# Fitting a nanobody to a mixed aromatic and charged surface

A site that mixes greasy and charged side chains poses an awkward problem: a binder must bury the hydrocarbon without stranding the charges away from water. The target here was a nucleotidyltransferase family protein from a Lentisphaerota bacterium, and the binder was a nanobody. All structures and outcomes below were computed, and none came from an assay.

Target: MKDKQQILSLFESNGGLLRRLGVMRIGLFGSVARGDATRDSDVDVLVEFTRAGHTFDNFNRLCDFLEANIGMNYDLITPQSLKPRVRQKVANEVQYAAFAG

Starting nanobody: QVQLVESGGGSVQAGGSLRLSCVASGDTSSIETLGWFRQAPGKEREGVAALYLKEGSIYYADSVKGRFTVSLDNAKNTVYLQMNSLKPEDTALYYCAALALTYRSSIGGRHERYWGQGTQVTVSA

The predicted pose of the binder on its target:
Amino acid sequence: MKDKQQILSLFESNGGLLRRLGVMRIGLFGSVARGDATRDSDVDVLVEFTRAGHTFDNFNRLCDFLEANIGMNYDLITPQSLKPRVRQKVANEVQYAAFAG
Amino acid sequence: QVQLVESGGGSVQAGGSLRLSCVASGDTSSIETLGWFRQAPGKEREGVAALYLKEGSIYYADSVKGRFTVSLDNAKNTVYLQMNSLKPEDTALYYCAALALTYRSSIGGRHERYWGQGTQVTVSA
């Protein structure tokens, strides 16, 4: 699954689960968000966890969710893992799922 | 490119102890978190203990606090799980796991999970 709107809708439909995993915000950036993804492109997913929810178990469960629903070709990225010089570009590009919480 | 190999599983009666070992090899400098998960038949895999290497903090699941201890021998790239006062409910396949951070040249770090093959722990009443 590499369609931006399908993936955002998936996140929106699963807001309860994502909140239980400590997810504060989740969004797409990169080639999928820009609309120029190819078959070989990974899905770039930006996730922000709450402080208490940023655990190995929750991270693992989020990865399981992504693998089950969008396949193996994704990169799960946190704001802390972005290089400083690309943070503004990502902030301008990212499209967040709209789920209550 | 991290490999994890567990050992130390086996059968023990309730109240007994076991010590699991996990040897990490490959790109071990990329590992930011080492830990133990377990999966009982018919249940989801669950986190048991984790060492967060940058912060130096340790996590234990509530069901094992006070009974299990995780430790690291950096010289041997080996993480241990000392399991005391074992209960039948601790019966599971135990997995060593690592969370690594690898940098891509244009974006930043990509988080990646690595798993061992698992070692069986069986606790009889």
């Amino acid at each position: 699954m590499k369609d931006k709107q399908q993936i955002l809708s998936l996140f929106e439909s699963n807001g309860g689960l994502l909140r239980r995993l400590g997810v504060m915000r989740i969004g797409l950036f990169g080639s999928v968000a820009r609309g120029d993804a190819t078959r070989d492109s990974d899905v770039d997913v930006l996730v922000e966890f709450t402080r208490a929810g940023h655990t190995f178990d929750n991270f693992n469960r989020l990865c399981d969710f992504l693998e089950a629903n969008i396949g193996m070709n994704y990169d799960l990225i946190t704001p802390q893992s972005l290089k400083p010089r690309v943070r503004q570009k990502v902030a301008n590009e990212v499209q967040y799922a709209a789920f209550a919480g | 490119q991290v490999q994890l190999v567990e050992s130390g599983g086996g059968s023990v009666q309730a109240g007994g102890s076991l010590r699991l070992s996990c040897v990490a090899s490959g790109d071990t400098s990329s590992i930011e978190t080492l830990g133990w998960f377990r999966q009982a038949p018919g249940k989801e895999r669950e986190g048991v203990a984790a060492l967060y290497l940058k912060e130096g903090s340790i996590y234990y699941a509530d069901s094992v606090k006070g009974r299990f201890t995780v430790s690291l021998d950096n010289a041997k790239n080996t993480v241990y799980l000392q399991m005391n006062s074992l209960k039948p409910e601790d019966t599971a396949l135990y997995y060593c796991a690592a969370l690594a951070l690898t940098y891509r040249s244009s974006i930043g770090g990509r988080h990646e999970r690595y798993w061992g093959q698992g070692t069986q722990v069986t606790v009889s009443a």

Numbering is sequential along each chain, rather than following an antibody scheme. The site included a helical stretch carrying Phe56, Phe59, Asn60, Asp64 and Glu67, a strand around Asp75, and a patch around Ser81 and Lys83. The nanobody surrounded the target's Phe56 with framework and CDR residues and reached across the rest mainly with CDR3.

Every edit was in the binder. Each mutant was made from, and compared with, the best design so far, called the incumbent.

## 1. Ser106 to Phe, Arg113 to Gly

The predicted binding verdict on Ser106 to Phe with Arg113 to Gly was much worse. In CDR3, Ser106 had only grazed the target's Lys83 and Val86, whereas Arg113 had hydrogen-bonded to Asn60, lain against Cys63 and formed salt bridges with Asp64 and Glu67. Glycine has no side chain to do that work, but the mutant had no reliable pose, and neither edit could be blamed alone.

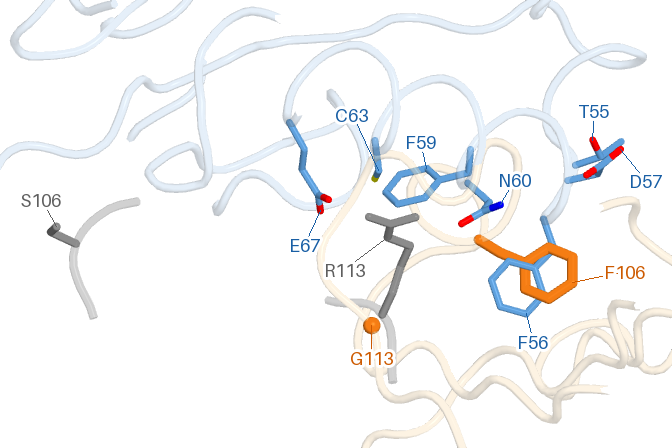
Arg113 to Gly and Ser106 to Phe, laid onto the earlier design's pose near target Asn60, Cys63 and Glu67, with old side chains gray, new ones orange and target residues blue. In every panel, a dashed line is a polar contact in that particular model; the description keeps to bonds found in a majority of the models.

## 2. Ala98 to Val, Leu101 to Val

Following Ala98 to Val and Leu101 to Val, the modelled complex was about equally stable. Position 98 in CDR3 brushed the target's Phe56 either way, while the shorter Val101 gave up leucine's contact with Ser81. The binder's His111 switched its hydrogen bond from the target's Thr78 to the Leu76 backbone. The incumbent stayed.

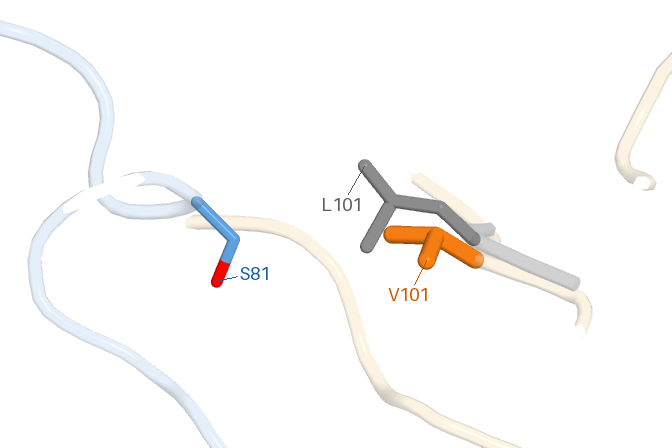
Leu101 to Val beside target Ser81.

## 3. Gly35 to Gln, Ser105 to Tyr

Compared with the incumbent, the binder carrying Gly35 to Gln and Ser105 to Tyr showed a large loss of predicted affinity. Gly35 in CDR1 had sat at the edge of the target's Phe56, and Ser105 in CDR3 had made a backbone hydrogen bond to Lys83. Either larger side chain might have crowded the interface, but no dependable pose emerged to show it.

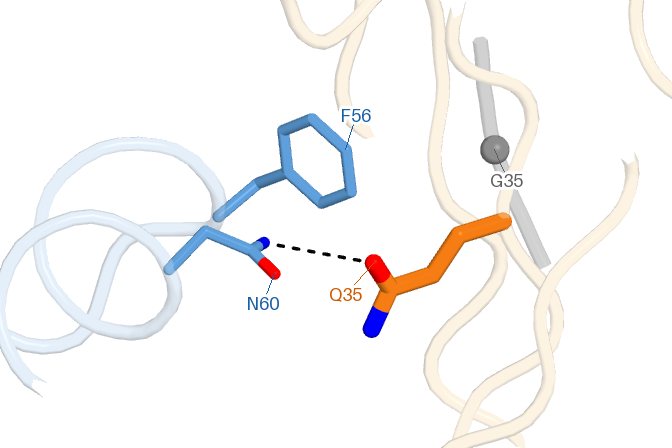
Gly35 to Gln near target Phe56 and Asn60.

## 4. Ser106 to Gly, His111 to Tyr

When it came to Ser106 to Gly with His111 to Tyr, predicted binding got better. His111 had rested on the target's Phe59 and hydrogen-bonded to Thr78. Tyrosine kept both interactions, extended its packing to Thr78 and Ser81, and paired its backbone with that of Leu76. Gly106 made no lasting contact. Elsewhere, the binder's Arg104 gained a salt bridge to Asp42, and its Ile107 lost a backbone bond to Lys83.

The larger ring plausibly filled this partly polar patch better, although the edits were not tested separately. Both were carried forward.

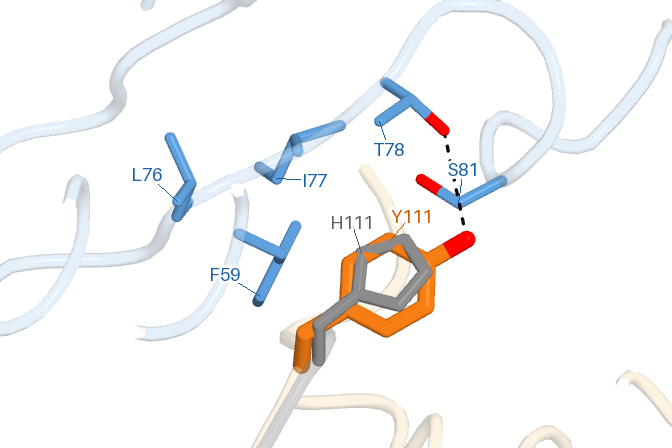
His111 to Tyr among target Phe59, Leu76, Thr78 and Ser81.

## 5. Tyr111 to Phe, Arg113 to Leu

With the incumbent as baseline, Tyr111 to Phe and Arg113 to Leu lowered predicted affinity. Phenylalanine preserved the ring's packing and the backbone pairing, but lost the hydrogen bond to the target's Thr78. Leucine lay against Phe56, Asn60 and Cys63 with none of arginine's hydrogen bonds or salt bridges. Hydrophobic contact apparently could not replace the combined polar losses.

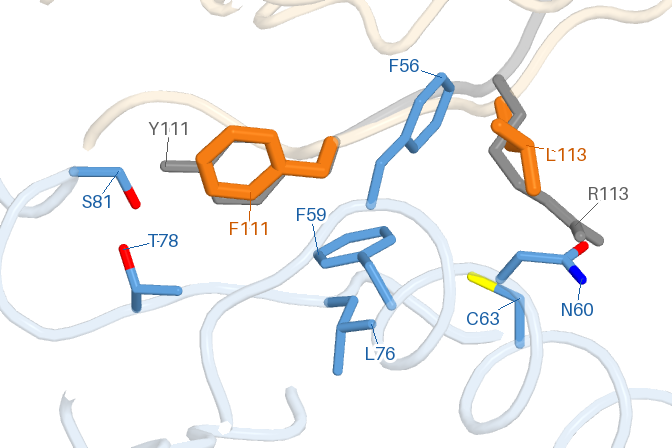
Tyr111 to Phe and Arg113 to Leu near target Phe59, Asn60, Cys63 and Thr78.

## 6. Tyr111 to Thr, Arg113 to Lys

For Tyr111 to Thr with Arg113 to Lys, the computed verdict was far worse binding. The mutant could not be placed with confidence, so any explanation is inference. Threonine lacks the ring that had covered the target's Phe59. Lysine keeps the charge, but not the branched guanidinium group with which arginine had engaged Asn60, Asp64 and Glu67 together.

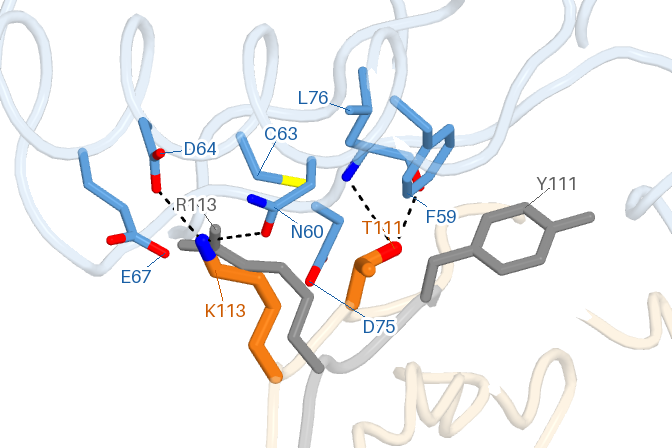
Arg113 to Lys and Tyr111 to Thr near target Phe59, Asn60, Asp64 and Glu67.

## 7. Leu99 to Tyr

After Leu99 to Tyr, the complex was predicted to be much less stable. Both side chains at this CDR3 position contacted the target's Phe56 and Phe59. The binder's Ile107 regained its backbone bond to Lys83, while Tyr111 came off Ser81. These small shifts hardly explain so large a drop, though a rigid, hydroxyl-bearing ring may have fitted the spot less well than leucine.

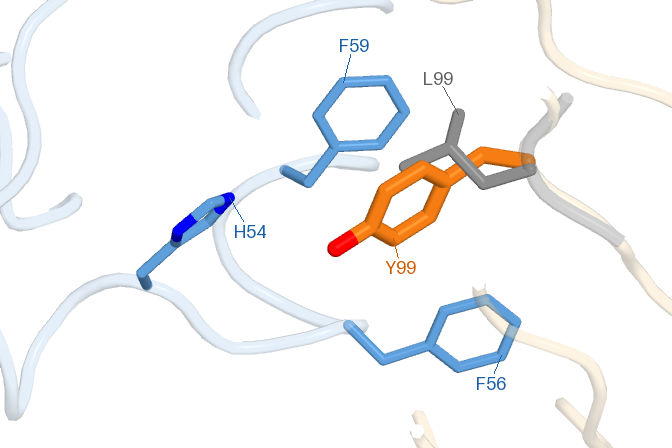
Leu99 to Tyr beside target His54, Phe56 and Phe59.

## 8. Ile58 to Thr, Glu112 to Lys

Relative to the incumbent, the binder with Ile58 to Thr and Glu112 to Lys gained predicted affinity. Position 58 in CDR2 had no persistent target contact before or after. Glu112 in CDR3 had none either, but lysine formed a salt bridge with the target's Asp75. The binder's Ile107 recovered its backbone bond to Lys83, while Arg104 lost its bridge to Asp42 and Arg113 its packing against Asn60.

Reversing a negative charge near an acidic strand was the likelier cause, although a contribution from Thr58 could not be excluded. Both edits were kept.

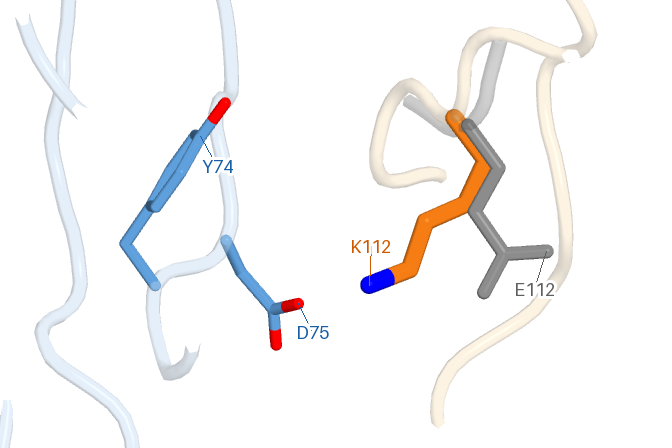
Glu112 to Lys beside target Tyr74 and Asp75.

## 9. Tyr103 to Val, Arg113 to Tyr

As for Tyr103 to Val with Arg113 to Tyr, modelled binding got worse. Val103 in CDR3 abandoned tyrosine's contact with the target's Lys83. Tyr113 lay against Phe56, Phe59, Asn60 and Cys63 and hydrogen-bonded to the Phe56 backbone, but offered no charge to Asp64 or Glu67. The binder's Arg45 picked up Asn60 and Asp64, and its Tyr59 reached Phe56 as Ala97 and Leu99 left it. The rearranged contacts seemingly did not repay the losses.

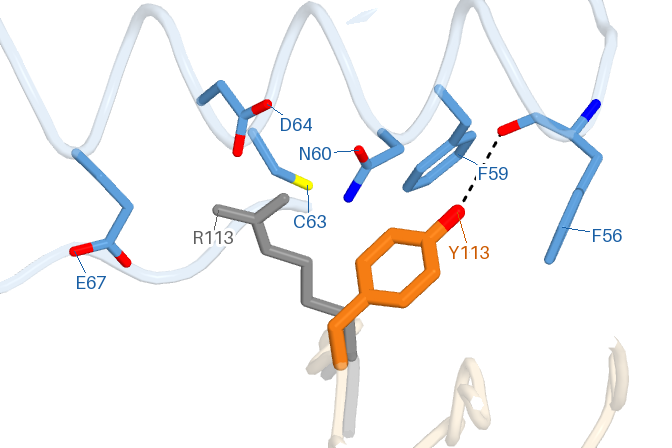
Arg113 to Tyr among target Phe56, Phe59, Asn60, Asp64 and Glu67.

## 10. Ala50 to Ile, Ile107 to Glu

Against the incumbent, Ala50 to Ile and Ile107 to Glu reduced expected affinity. Position 50 in CDR2 stayed against the target's Phe56. Ile107 had contacted Phe29 and paired with the Lys83 backbone, whereas glutamate merely skimmed Val86. A salt bridge to the target's Asp44 also passed from the binder's Arg104 to Arg110. A carboxylate probably suited this greasy patch poorly, though Ile50 may have shared the blame.

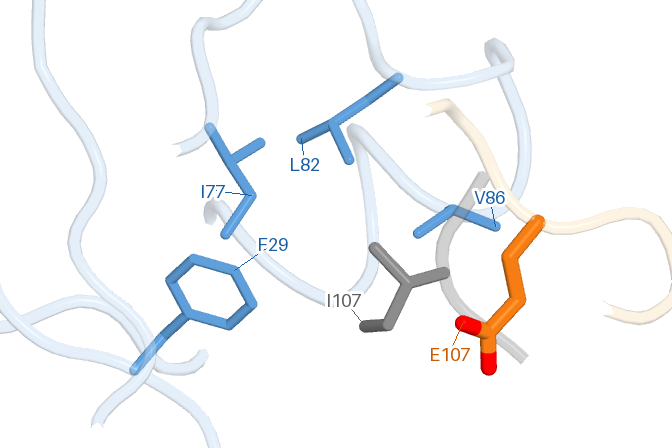
Ile107 to Glu near target Phe29, Ile77, Leu82 and Val86.

## 11. Gly106 to Leu

The verdict on Gly106 to Leu was weaker predicted binding. Glycine had just reached the target's Val86, and leucine added only a glancing touch on Lys83, while the binder's Arg113 settled back against Asn60. The contacts gave no clear cause. Perhaps the hydrophobic side chain found too little to bury itself against.

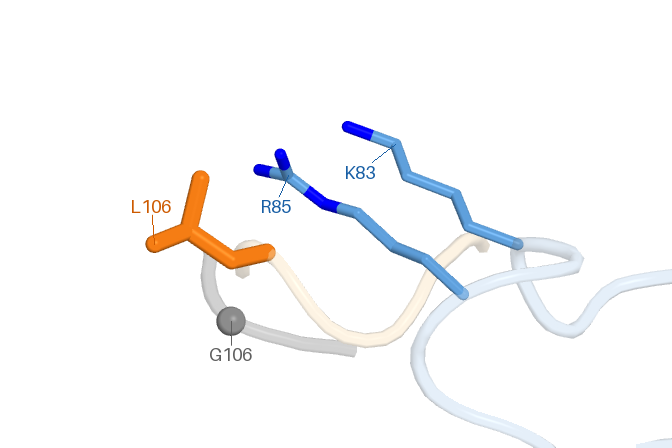
Gly106 to Leu near target Lys83 and Arg85.

## 12. Leu99 to Pro

Following Leu99 to Pro, the computed complex was far less stable. Proline still touched the target's Phe56 and Phe59, but the binder's Phe37 and Gly47 lost their hold on Asp57, and Ala97 left Phe56. Gains elsewhere, including a salt bridge from the binder's Arg45 to Asp64, did not compensate. Proline restricts the backbone and may have distorted the base of CDR3. Taken with the tyrosine result, this suggested that touching both rings was not enough and that shape mattered.

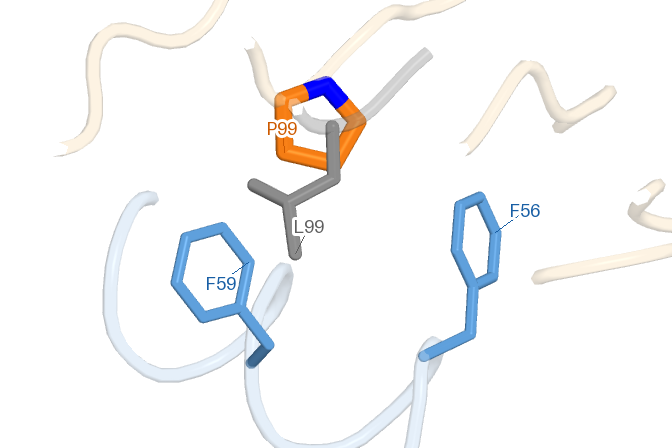
Leu99 to Pro against target Phe56 and Phe59.

## 13. Gly109 to Asp

Next to the incumbent, the binder carrying Gly109 to Asp showed a loss of predicted affinity. This CDR3 position kept its backbone hydrogen bonds to the target's Ser81, but the carboxylate found no partner, and the binder's Leu101 slipped off Ser81. Glycine may have allowed a close approach or backbone shape that aspartate made costly.

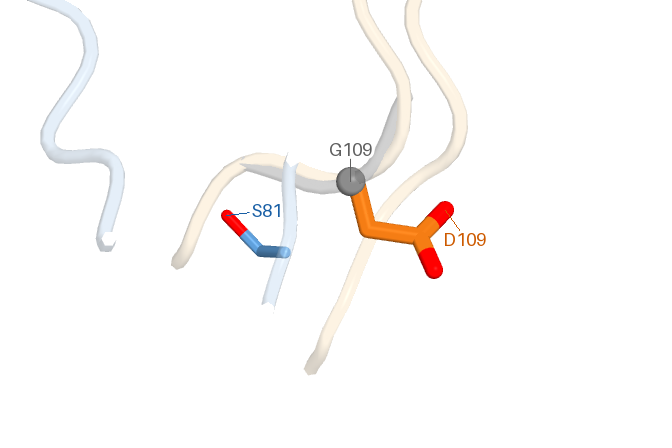
Gly109 to Asp beside target Ser81.

## 14. Gly106 to Asp

With Gly106 to Asp, predicted binding got better. Like leucine before it, aspartate only grazed the target's Lys83 and Val86. The binder's Ser105 regained a backbone hydrogen bond to Lys83, while Ile107 lost contact with Phe29. No salt bridge appeared at position 106, but longer-range attraction to the nearby lysine could explain why aspartate helped where leucine had hurt. This mutant became the incumbent.

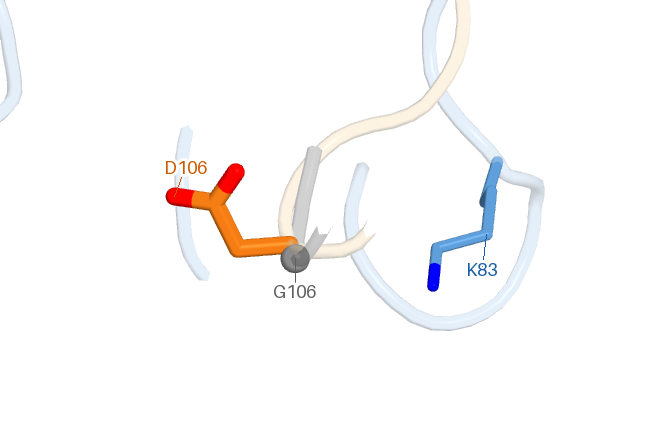
Gly106 to Asp beside target Lys83.

## 15. Tyr52 to Trp, Arg113 to Gln

Taking the incumbent as baseline, Tyr52 to Trp and Arg113 to Gln sharply lowered modelled affinity. Trp52 in CDR2 still lay against the target's Phe56 but lost tyrosine's hydrogen bond to its backbone. Neutral Gln113 retained only the Cys63 contact. The binder's Ala97 and Leu99 also left Phe56, although Tyr103 picked up Lys83. Polar anchors vanished at both edited positions, so the cost could not be assigned to either alone.

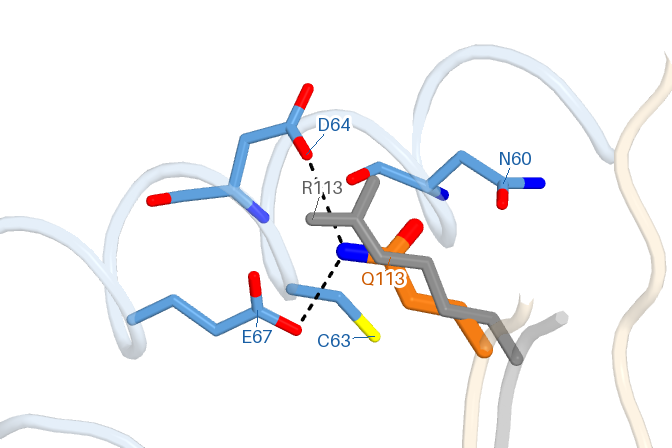
Arg113 to Gln near target Asn60, Cys63, Asp64 and Glu67.

## 16. Ala97 to Val, Arg110 to Lys

For Ala97 to Val with Arg110 to Lys, the predicted verdict was worse binding. Both CDR3 positions kept their partners: valine touched the target's Phe56, and lysine retained the packing and salt bridge with Asp75. Around them, the binder's Phe37 lost Asp57, Leu99 lost Phe56 and Trp115 lost Asn60, while its Tyr59 reached Phe56 and Tyr111 reached Leu76. Valine's extra bulk may have shifted the fit, but the lysine edit was never separated from it.

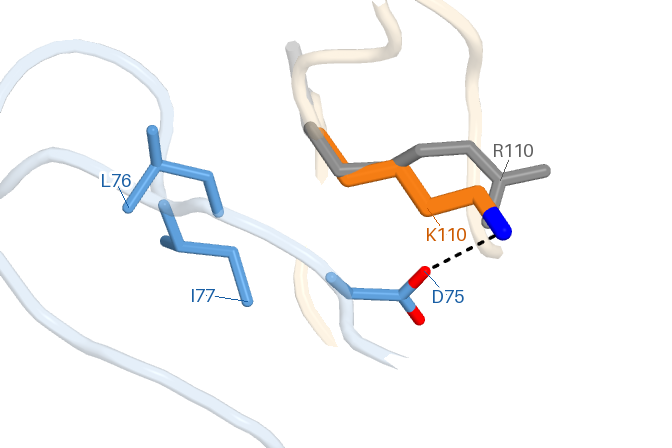
Arg110 to Lys beside target Asp75, Leu76 and Ile77.

## The final design

The best design was mutant 14, which differed from the start by Ile58 to Thr, Ser106 to Asp, His111 to Tyr and Glu112 to Lys. It was predicted to bind far better than the starting nanobody, with a confidently modelled interface.

Final nanobody: QVQLVESGGGSVQAGGSLRLSCVASGDTSSIETLGWFRQAPGKEREGVAALYLKEGSTYYADSVKGRFTVSLDNAKNTVYLQMNSLKPEDTALYYCAALALTYRSDIGGRYKRYWGQGTQVTVSA

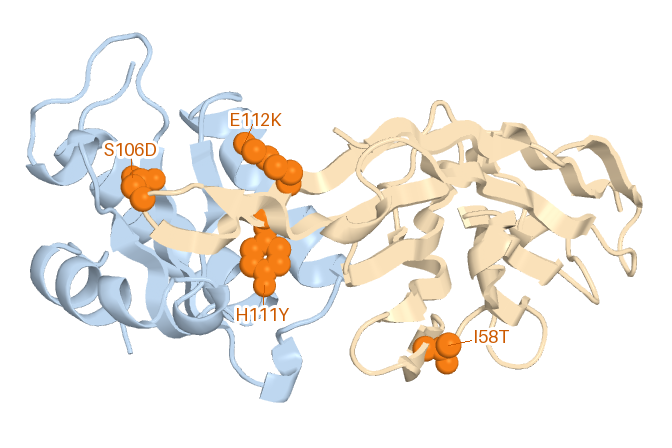
The final complex, with the target pale blue, the binder pale orange and side chains that differ from the start shown as orange spheres.

## What this target wants

Around the target's Phe56 and Phe59, the predictions favored the existing lining of the binder's Thr33, Phe37, Ala50, Tyr52, Ala97 and Leu99. Leucine at 99 clearly beat tyrosine and proline. Tyrosine at 111 suited the patch formed by the target's Phe59 and Thr78, while its backbone paired with Leu76.

Opposite the target's acids, they favored positive charge: Arg113 for Asp64 and Glu67, with hydrogen bonds to Asn60, and Arg104, Arg110 and Lys112 around Asp75. Every mutant that replaced Arg113 fared worse, though each also carried another edit.

Along the target's Ser81 and Lys83, they favored backbone hydrogen bonding, with glycine at binder position 109, isoleucine at 107 and aspartate at 106. Acidic side chains needed careful placement, since aspartate helped at 106 but hurt at 109, and glutamate at 107 was part of a losing pair. The models argued against adding bulk around the target's Phe56, putting leucine at binder position 106, or trading polar anchors for hydrophobic contact alone.